Designing a minibinder against a tail fiber assembly protein

Target, a tail fiber assembly protein or one domain of it: MGETDYIFSAFLNGFLPLAWKEEKEATGSWPDDAIEISYEDYLKFTTDAPKGKILGSVDGRPAWVDIPPPTHEELIASAEATRLRLKANADAEIGWRQDAVDAGIATDEETAILAEWKKYRVLLMRVDTAKPVWPTLPTA

Starting binder, 74 residues: MTKKERDFKEMLILQQKANVRRAKKNMSNEELKLYARIAIARIVKEFAEKKGLKLPEKIIEEAVDIVDKFIESQ

The two are predicted to dock like this:
Amino acid sequence: MGETDYIFSAFLNGFLPLAWKEEKEATGSWPDDAIEISYEDYLKFTTDAPKGKILGSVDGRPAWVDIPPPTHEELIASAEATRLRLKANADAEIGWRQDAVDAGIATDEETAILAEWKKYRVLLMRVDTAKPVWPTLPTA
Amino acid sequence: MTKKERDFKEMLILQQKANVRRAKKNMSNEELKLYARIAIARIVKEFAEKKGLKLPEKIIEEAVDIVDKFIESQ
Repeated sequence: MGETDYIFSAFLNGFLPLAWKEEKEATGSWPDDAIEISYEDYLKFTTDAPKGKILGSVDGRPAWVDIPPPTHEELIASAEATRLRLKANADAEIGWRQDAVDAGIATDEETAILAEWKKYRVLLMRVDTAKPVWPTLPTA
Repeated sequence: MTKKERDFKEMLILQQKANVRRAKKNMSNEELKLYARIAIARIVKEFAEKKGLKLPEKIIEEAVDIVDKFIESQ
């Protein structure tokens, strides 16, 4: 089995269809390190990872590697991304309920839940991402 | 959101969904979310350094949210 219609990028740690190359180059999102791979490797590395392994790379080529423990810096970055996601969700839950209050058509329940989401968002922004303790969602 | 930013966001999500599918039997949902966030942060940093493309914080938030929801749907 020769080349496939896919490339691997160690930079992206994954595969892209070769057919996307022109489109992605036009937007600057095609990886500089793309390599064409055999159909055998494509099939091997698009299935379930072996126990204790994840997809990684060796010399720019796909490989199953041991799951690395996260560094402290990586844990902080993950907590920061979590806070961003939770804030975006809180903003959405607040936004339309605040609009309903402002328009004078909010139900009593919408008003009460709005207050809980506002409290949640404040507590969320106070989380220390080096030692995160996440506030409880208002509507679990 | 520029066409370049949209395209990069979609590629981030694509790669993380593929990684989740490969690894879901080996990791809890919390572990999957952790490693997805680590990968997103690394890729975003390297694109900024190598291609001068700096994603707005809002686009990163959206990508993380989409991947989290995908993980929970598995």

The binder met the site with three helices. Helix 1 ran from target Trp20, Lys24 and Thr27, past the strand carrying target Phe15, to the loop around target Ala49. Helix 2 touched target Phe11, Leu12 and Ile67 and reached a target helix at Ser78. Helix 3 lay farther along that helix, beside target Leu84 and Arg85.

All structures, and all verdicts on whether an edit strengthened, weakened or maintained binding, were computed rather than measured. Each step was made on the template, meaning the best design up to that point. Residues belong to the binder unless marked as the target's.

Step 1. The edit p.Arg22Trp gave a far poorer predicted binder and was dropped. In helix 1, arginine had hydrogen-bonded to the backbone of target Phe45 and rested against target Leu55 and Trp64. Tryptophan bonded to the backbone of target Thr46 instead and touched target Phe15, Phe45 and Thr47, but left target Trp64. The site probably suited a slender, flexible hydrogen-bond donor better than a rigid ring.

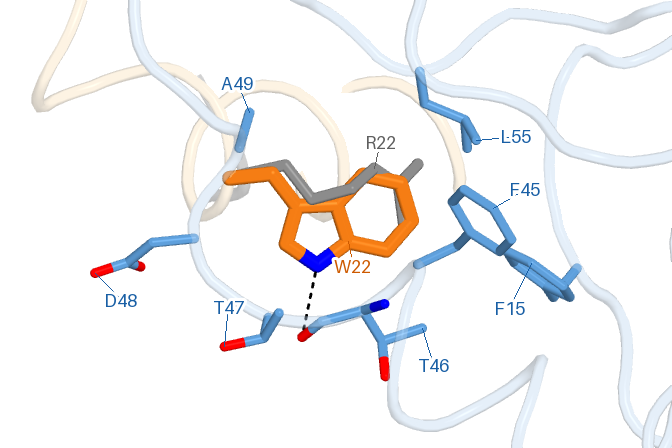
Binder edit p.Arg22Trp, with the old side chain in gray, the new one in orange, and target residues including Phe45, Thr46 and Leu55 in blue. In every panel, a dashed line is a polar contact in that particular model; the text counts only contacts that most of the models share.

Step 2. Together, p.Lys4Gln and p.Tyr35Arg left computed binding about level, and the template stood. Gln4 in helix 1 settled against target Thr27, which lysine had only grazed. In helix 2, Arg35 kept the hydrogen bond to the backbone of target Pro68 but lacked tyrosine's contact with target Ile67. A small gain may have offset a small loss.

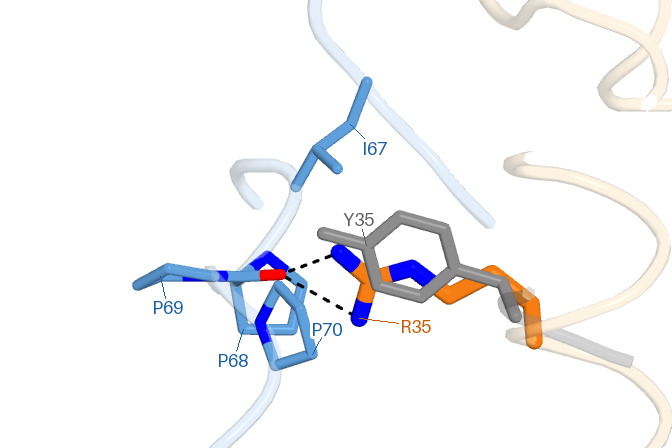
Binder edit p.Tyr35Arg beside target Ile67, Pro68, Pro69 and Pro70.

Step 3. The predicted effect of p.Gln15His with p.Asn26Gly, both in helix 1, was neutral, and neither was kept. Histidine exchanged a hydrogen bond to the backbone of target Phe15 for broader packing, including target Leu12 and Leu16. Glycine gave up asparagine's bonds to the backbone of target Ala49 and Pro50. Either these bonds mattered little or the new packing compensated.

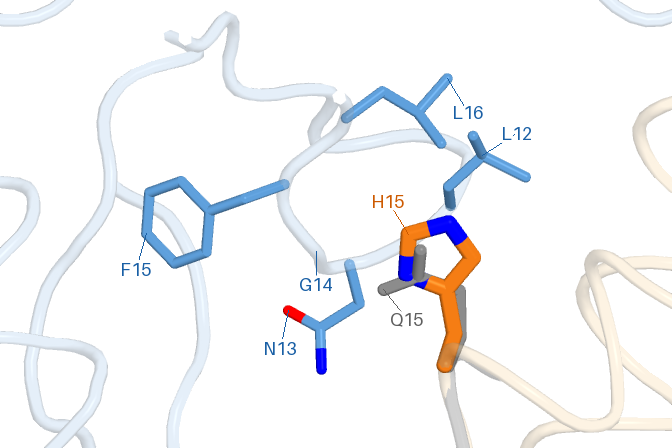
Binder edit p.Gln15His with target residues Leu12 through Leu16.

Step 4. With p.Glu57Gln, computed binding was essentially unchanged, so the template stayed. Neither side chain at this helix 3 position held a lasting contact with the target, which may explain why removing the charge mattered so little.

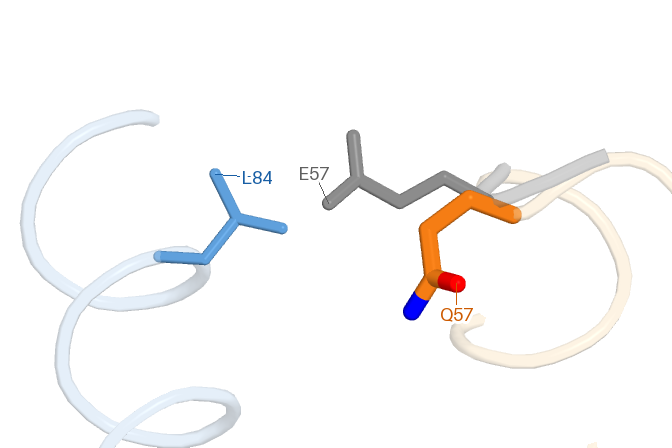
Binder edit p.Glu57Gln shown with target Leu84.

Step 5. The edit p.Ala41Leu gave a better predicted binder, which became the template. Alanine in helix 2 had made no stable contact, whereas leucine reached target Ala77 and Ala81. Alanines one turn apart leave a shallow nonpolar patch on a helix, and the longer side chain plausibly helped by covering it. Elsewhere, Asn19 gained a hydrogen bond to the backbone of target Asn13.

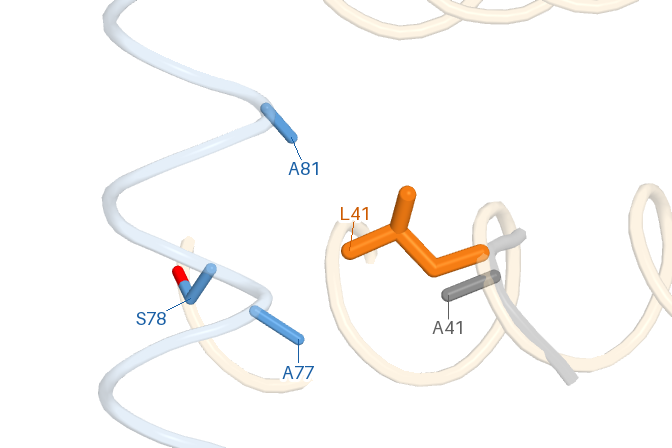
Binder edit p.Ala41Leu beside target Ala77, Ser78 and Ala81.

Step 6. With p.Arg37His and p.Glu61Leu, computed binding went up, and both joined Leu41 in the template. Arg37 in helix 2 had hydrogen-bonded to target Thr82 but sat near the like charge of target Arg85. Histidine bonded to both the side chain and backbone of target Ser78 and touched target Ala81. In helix 3, Leu61 retained glutamate's contacts with target Leu84 and Ala88 and added target Arg85. Reduced repulsion and a better nonpolar match were both plausible causes, but neither edit was tested alone.

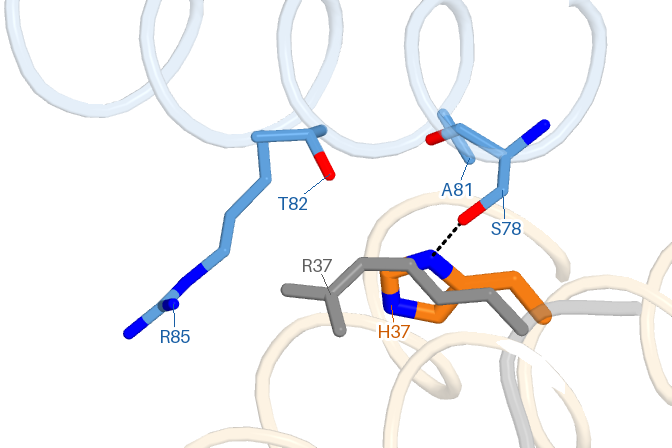
Binder edit p.Arg37His with target Ser78, Ala81, Thr82 and Arg85.

Step 7. Pairing p.Lys4Gln with p.Ile13Val had a negative predicted effect, and the pair was discarded. Gln4 bonded to the backbone of target Thr27 but lost lysine's contact with target Gly28. Position 13, also in helix 1, stayed off the interface. Met11 parted from target Lys24 and Asn19 lost its bond to target Asn13, so the cost may have been indirect.

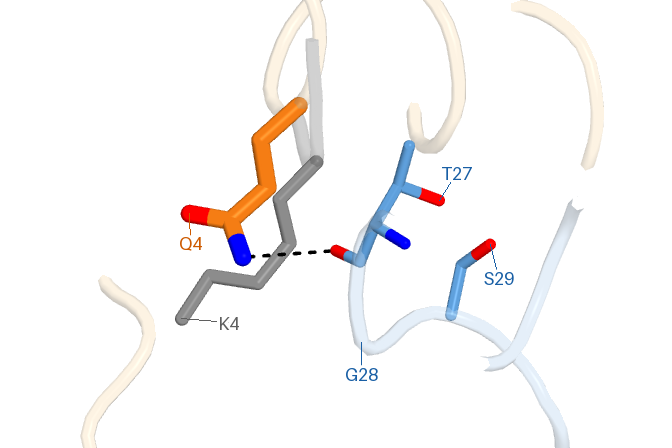
Binder edit p.Lys4Gln near target Thr27, Gly28 and Ser29.

Step 8. The helix 1 edits p.Phe8Tyr and p.Gln15Asn made a poorer predicted binder and were not retained. Tyrosine leaned on target Ser29, which phenylalanine had only brushed. The shorter asparagine still touched target Gly14 but missed the backbone hydrogen bond to target Phe15. Lys4 and Asp7 also lost their packing against target Thr27, leaving several possible causes.

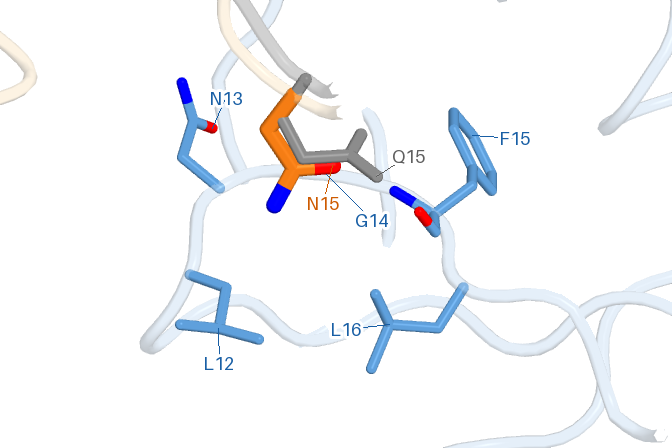
Binder edit p.Gln15Asn beside target Gly14, Phe15 and their neighbors.

Step 9. Combining p.Lys4Gln and p.Gln15Asn made no appreciable difference to computed binding, and the template remained. Here Asn15 preserved the bond to target Phe15, while Gln4 lay along target Thr27 to Ser29 and bonded to the backbone of target Gly28. The losses in steps 7 and 8 therefore probably depended on the partner edits or on those particular combinations.

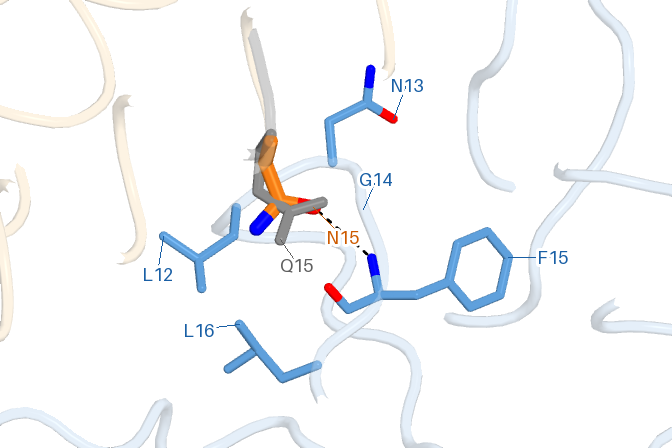
Binder edit p.Gln15Asn with the target segment from Leu12 to Leu16.

Step 10. After p.Val64Met, computed binding went down, so valine stayed. In helix 3 it had rested against target Arg85, and methionine added target Ala81. Meanwhile, Lys4 lost contact with target Thr27 and Gly28. The longer side chain may have shifted how the whole binder sat, since the local contacts did not explain the loss.

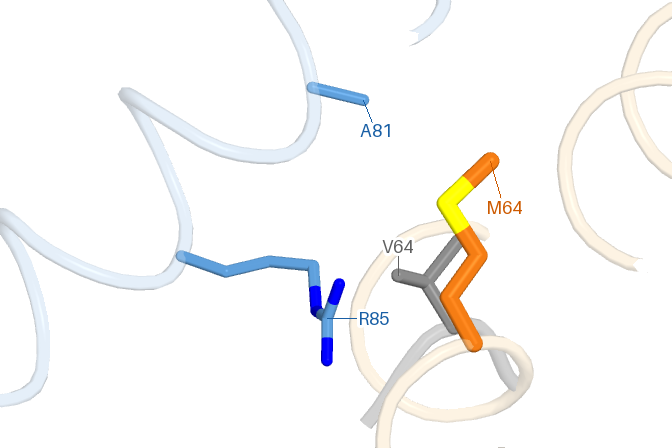
Binder edit p.Val64Met beside target Ala81 and Arg85.

Step 11. The design carrying p.Gln15Asn and p.His37Gln was a comparable predicted binder and did not replace the template. Asn15 bonded to the target backbone at Leu12 instead of Phe15. Gln37 reproduced histidine's hydrogen bonds to target Ser78 and also bonded to target Thr82. Another uncharged polar side chain could apparently do histidine's job.

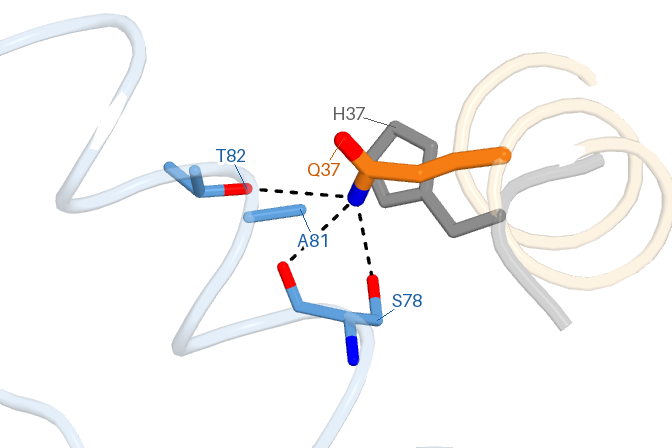
Binder edit p.His37Gln with target Ser78, Ala81 and Thr82.

Step 12. For p.Glu57Gln with p.Val64Met, the predicted effect was negative, and neither was adopted. Gln57 scarcely reached target Leu84, while Met64 touched target Ala81 in place of target Arg85. Lys4 again came away from target Thr27 and Gly28. Read alongside the single edits of steps 4 and 10, this pointed to methionine as the likelier cause.

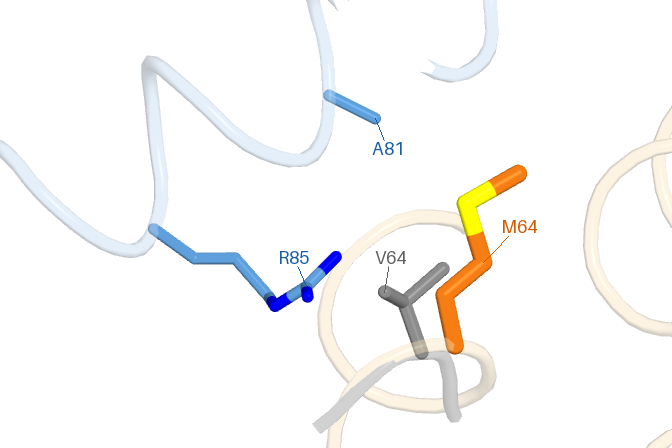
Binder edit p.Val64Met shown with target Ala81 and Arg85.

Step 13. Introducing p.Tyr35Leu and p.Lys51Tyr into helix 2 produced a poorer predicted binder, which was set aside. Leu35 touched target Ile54 but gave up tyrosine's packing with target Ile67 and Pro68, along with the bond to that proline's backbone. Tyr51 reached target Phe11, yet replaced a salt bridge to target Asp32 with a hydrogen bond. Either loss could have outweighed the new contacts.

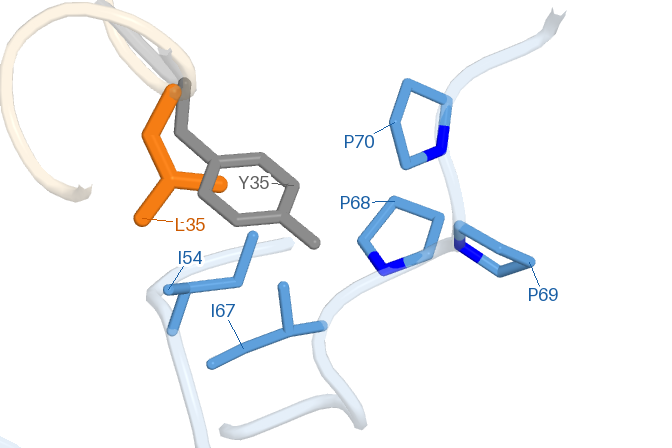
Binder edit p.Tyr35Leu with target Ile54 and Ile67 through Pro70.

Step 14. On its own, p.Gln15Asn had a neutral predicted effect and was not carried forward. Although a methylene shorter, asparagine kept both the contact with target Gly14 and the bond to the backbone of target Phe15. This strengthened the inference that the loss in step 8 involved Tyr8.

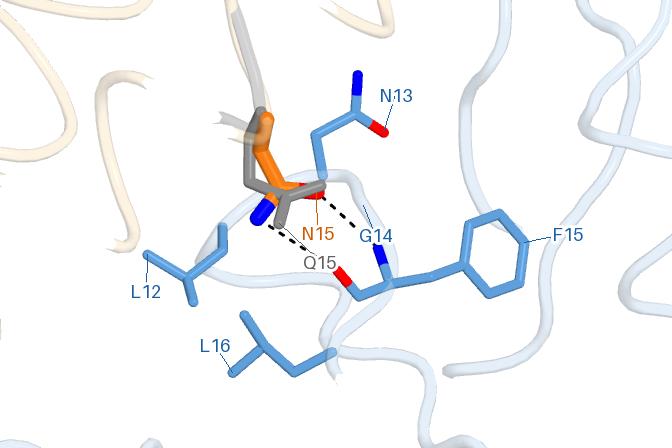
Binder edit p.Gln15Asn near target Asn13, Gly14 and Phe15.

Step 15. Computed binding held steady with p.Lys4Arg, and lysine was retained. Arginine preserved the positive charge and the contacts with target Thr27 and Gly28, and extended to target Ser29. Extra contact at this end of helix 1 seemed to be worth little.

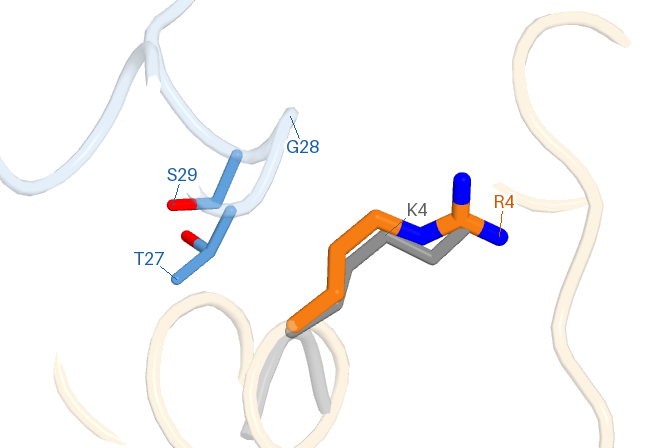
Binder edit p.Lys4Arg beside target Thr27, Gly28 and Ser29.

Step 16. The edit p.Asp7Gly yielded a similar predicted binder, leaving the template as it was. Aspartate in helix 1 had formed a salt bridge with target Lys24 and a hydrogen bond with target Thr27, but lay near the like charge of target Glu23. Glycine hardly met the target. Removing attraction and repulsion together may have balanced out.

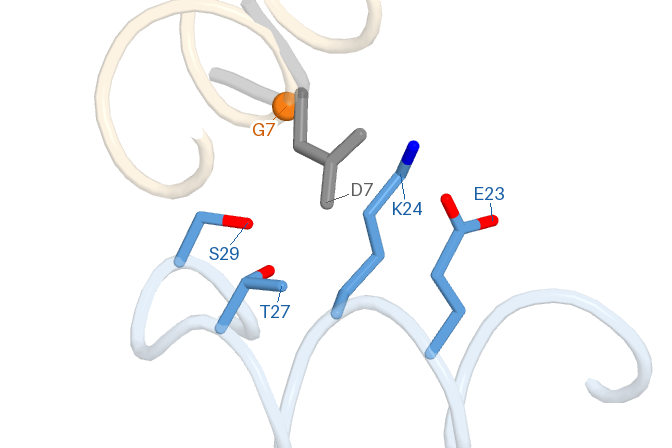
Binder edit p.Asp7Gly with target Glu23, Lys24, Thr27 and Ser29.

Step 17. With p.Asn26Trp and p.His37Leu, computed binding went down sharply, and both were rejected. Trp26 spread over target Pro50 to Lys53 and target Ile67, keeping the backbone bond to target Ala49 but losing that to target Pro50. Met27 lost its own contact with target Ile67. Leu37 still lay against target Ser78, but its side chain could not form hydrogen bonds. Crowding by tryptophan, unsatisfied polar groups beneath leucine, or both could have been responsible.

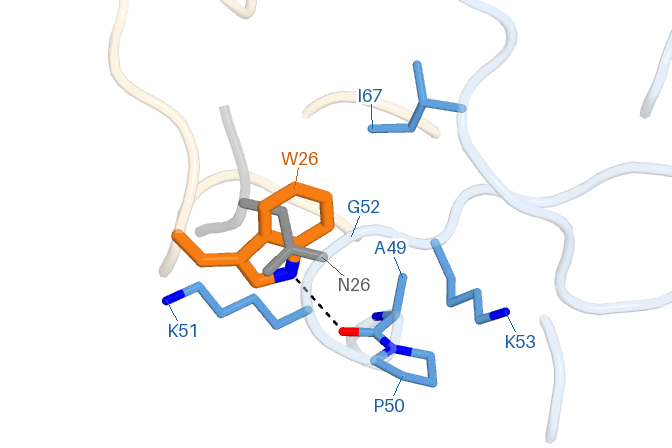
Binder edit p.Asn26Trp with target Ala49 through Lys53 and Ile67.

Step 18. The predicted effect of p.Ala23Met was negligible, and it was not kept. Alanine in helix 1 had only skimmed target Ile54, whereas methionine nestled among target Ala49, Lys53, Ile54 and Ile67. However, Asn19 and Asn26 lost their bonds to the backbone of target Asn13 and Pro50, respectively, which may have canceled the gain.

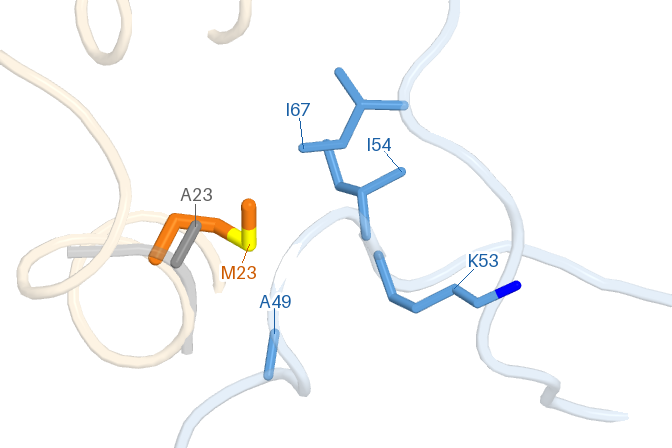
Binder edit p.Ala23Met among target Ala49, Lys53, Ile54 and Ile67.

Step 19. Together, p.Phe8Asn and p.Leu14Glu gave a poorer predicted binder and were dropped. Position 8 made only glancing contact before and after. Farther along helix 1, Leu14 had lain against target Trp20, and glutamate kept no stable contact. Losing a nonpolar partner for that ring was a plausible cause, though a contribution from Asn8 could not be excluded.

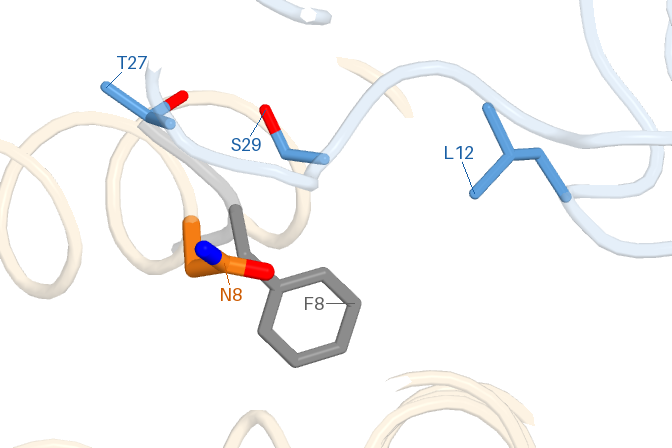
Binder edit p.Phe8Asn shown with target Leu12, Thr27 and Ser29.

The best design overall was the template from step 6, carrying p.Arg37His, p.Ala41Leu and p.Glu61Leu. It was a better predicted binder than the start, and its interface was modelled with confidence.

Final binder: MTKKERDFKEMLILQQKANVRRAKKNMSNEELKLYAHIAILRIVKEFAEKKGLKLPEKIILEAVDIVDKFIESQ

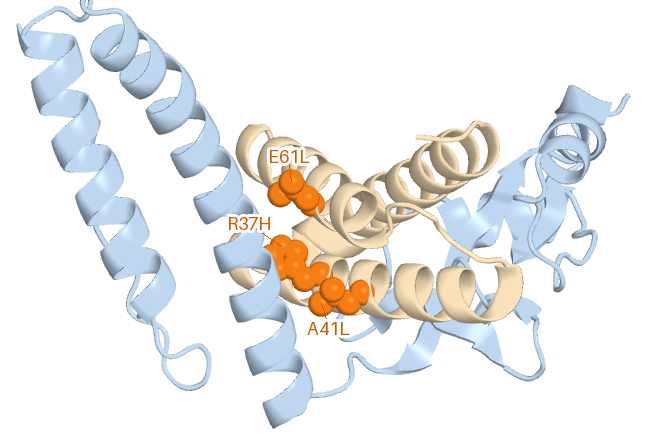
The final complex, with the target in pale blue, the binder in pale orange and the side chains that differ from the start as orange spheres.

The predictions favored a closer chemical match to the target helix from Ala77 to Ala88. The clearest evidence was for leucine at binder position 41, facing the target's alanines. Nonpolar Leu61 and polar His37 were favored as a pair. Position 37 appeared to suit histidine or glutamine, which could hydrogen-bond to target Ser78 without placing a fixed positive charge beside target Arg85. Asp68 supplied that arginine with a salt bridge, though it was never varied.

Elsewhere, the predictions favored keeping Arg22, bonded to the target backbone, and compact Val64. Paired edits suggested, less firmly, keeping nonpolar Leu14 against target Trp20, Tyr35 against target Ile67 and Pro68, positive Lys51 opposite target Asp32, and Phe8. Position 15 accepted either amide, and positions 4, 7, 23 and 57 each tolerated a substitution without benefit.

The choices to avoid, by these predictions, were tryptophan at position 22, the combination of Trp26 with Leu37 and, less severely, methionine at position 64. Each could touch more of the target while lowering computed binding. Added bulk was favored where it reached a nonpolar patch on the target helix and left the main backbone hydrogen bonds in place.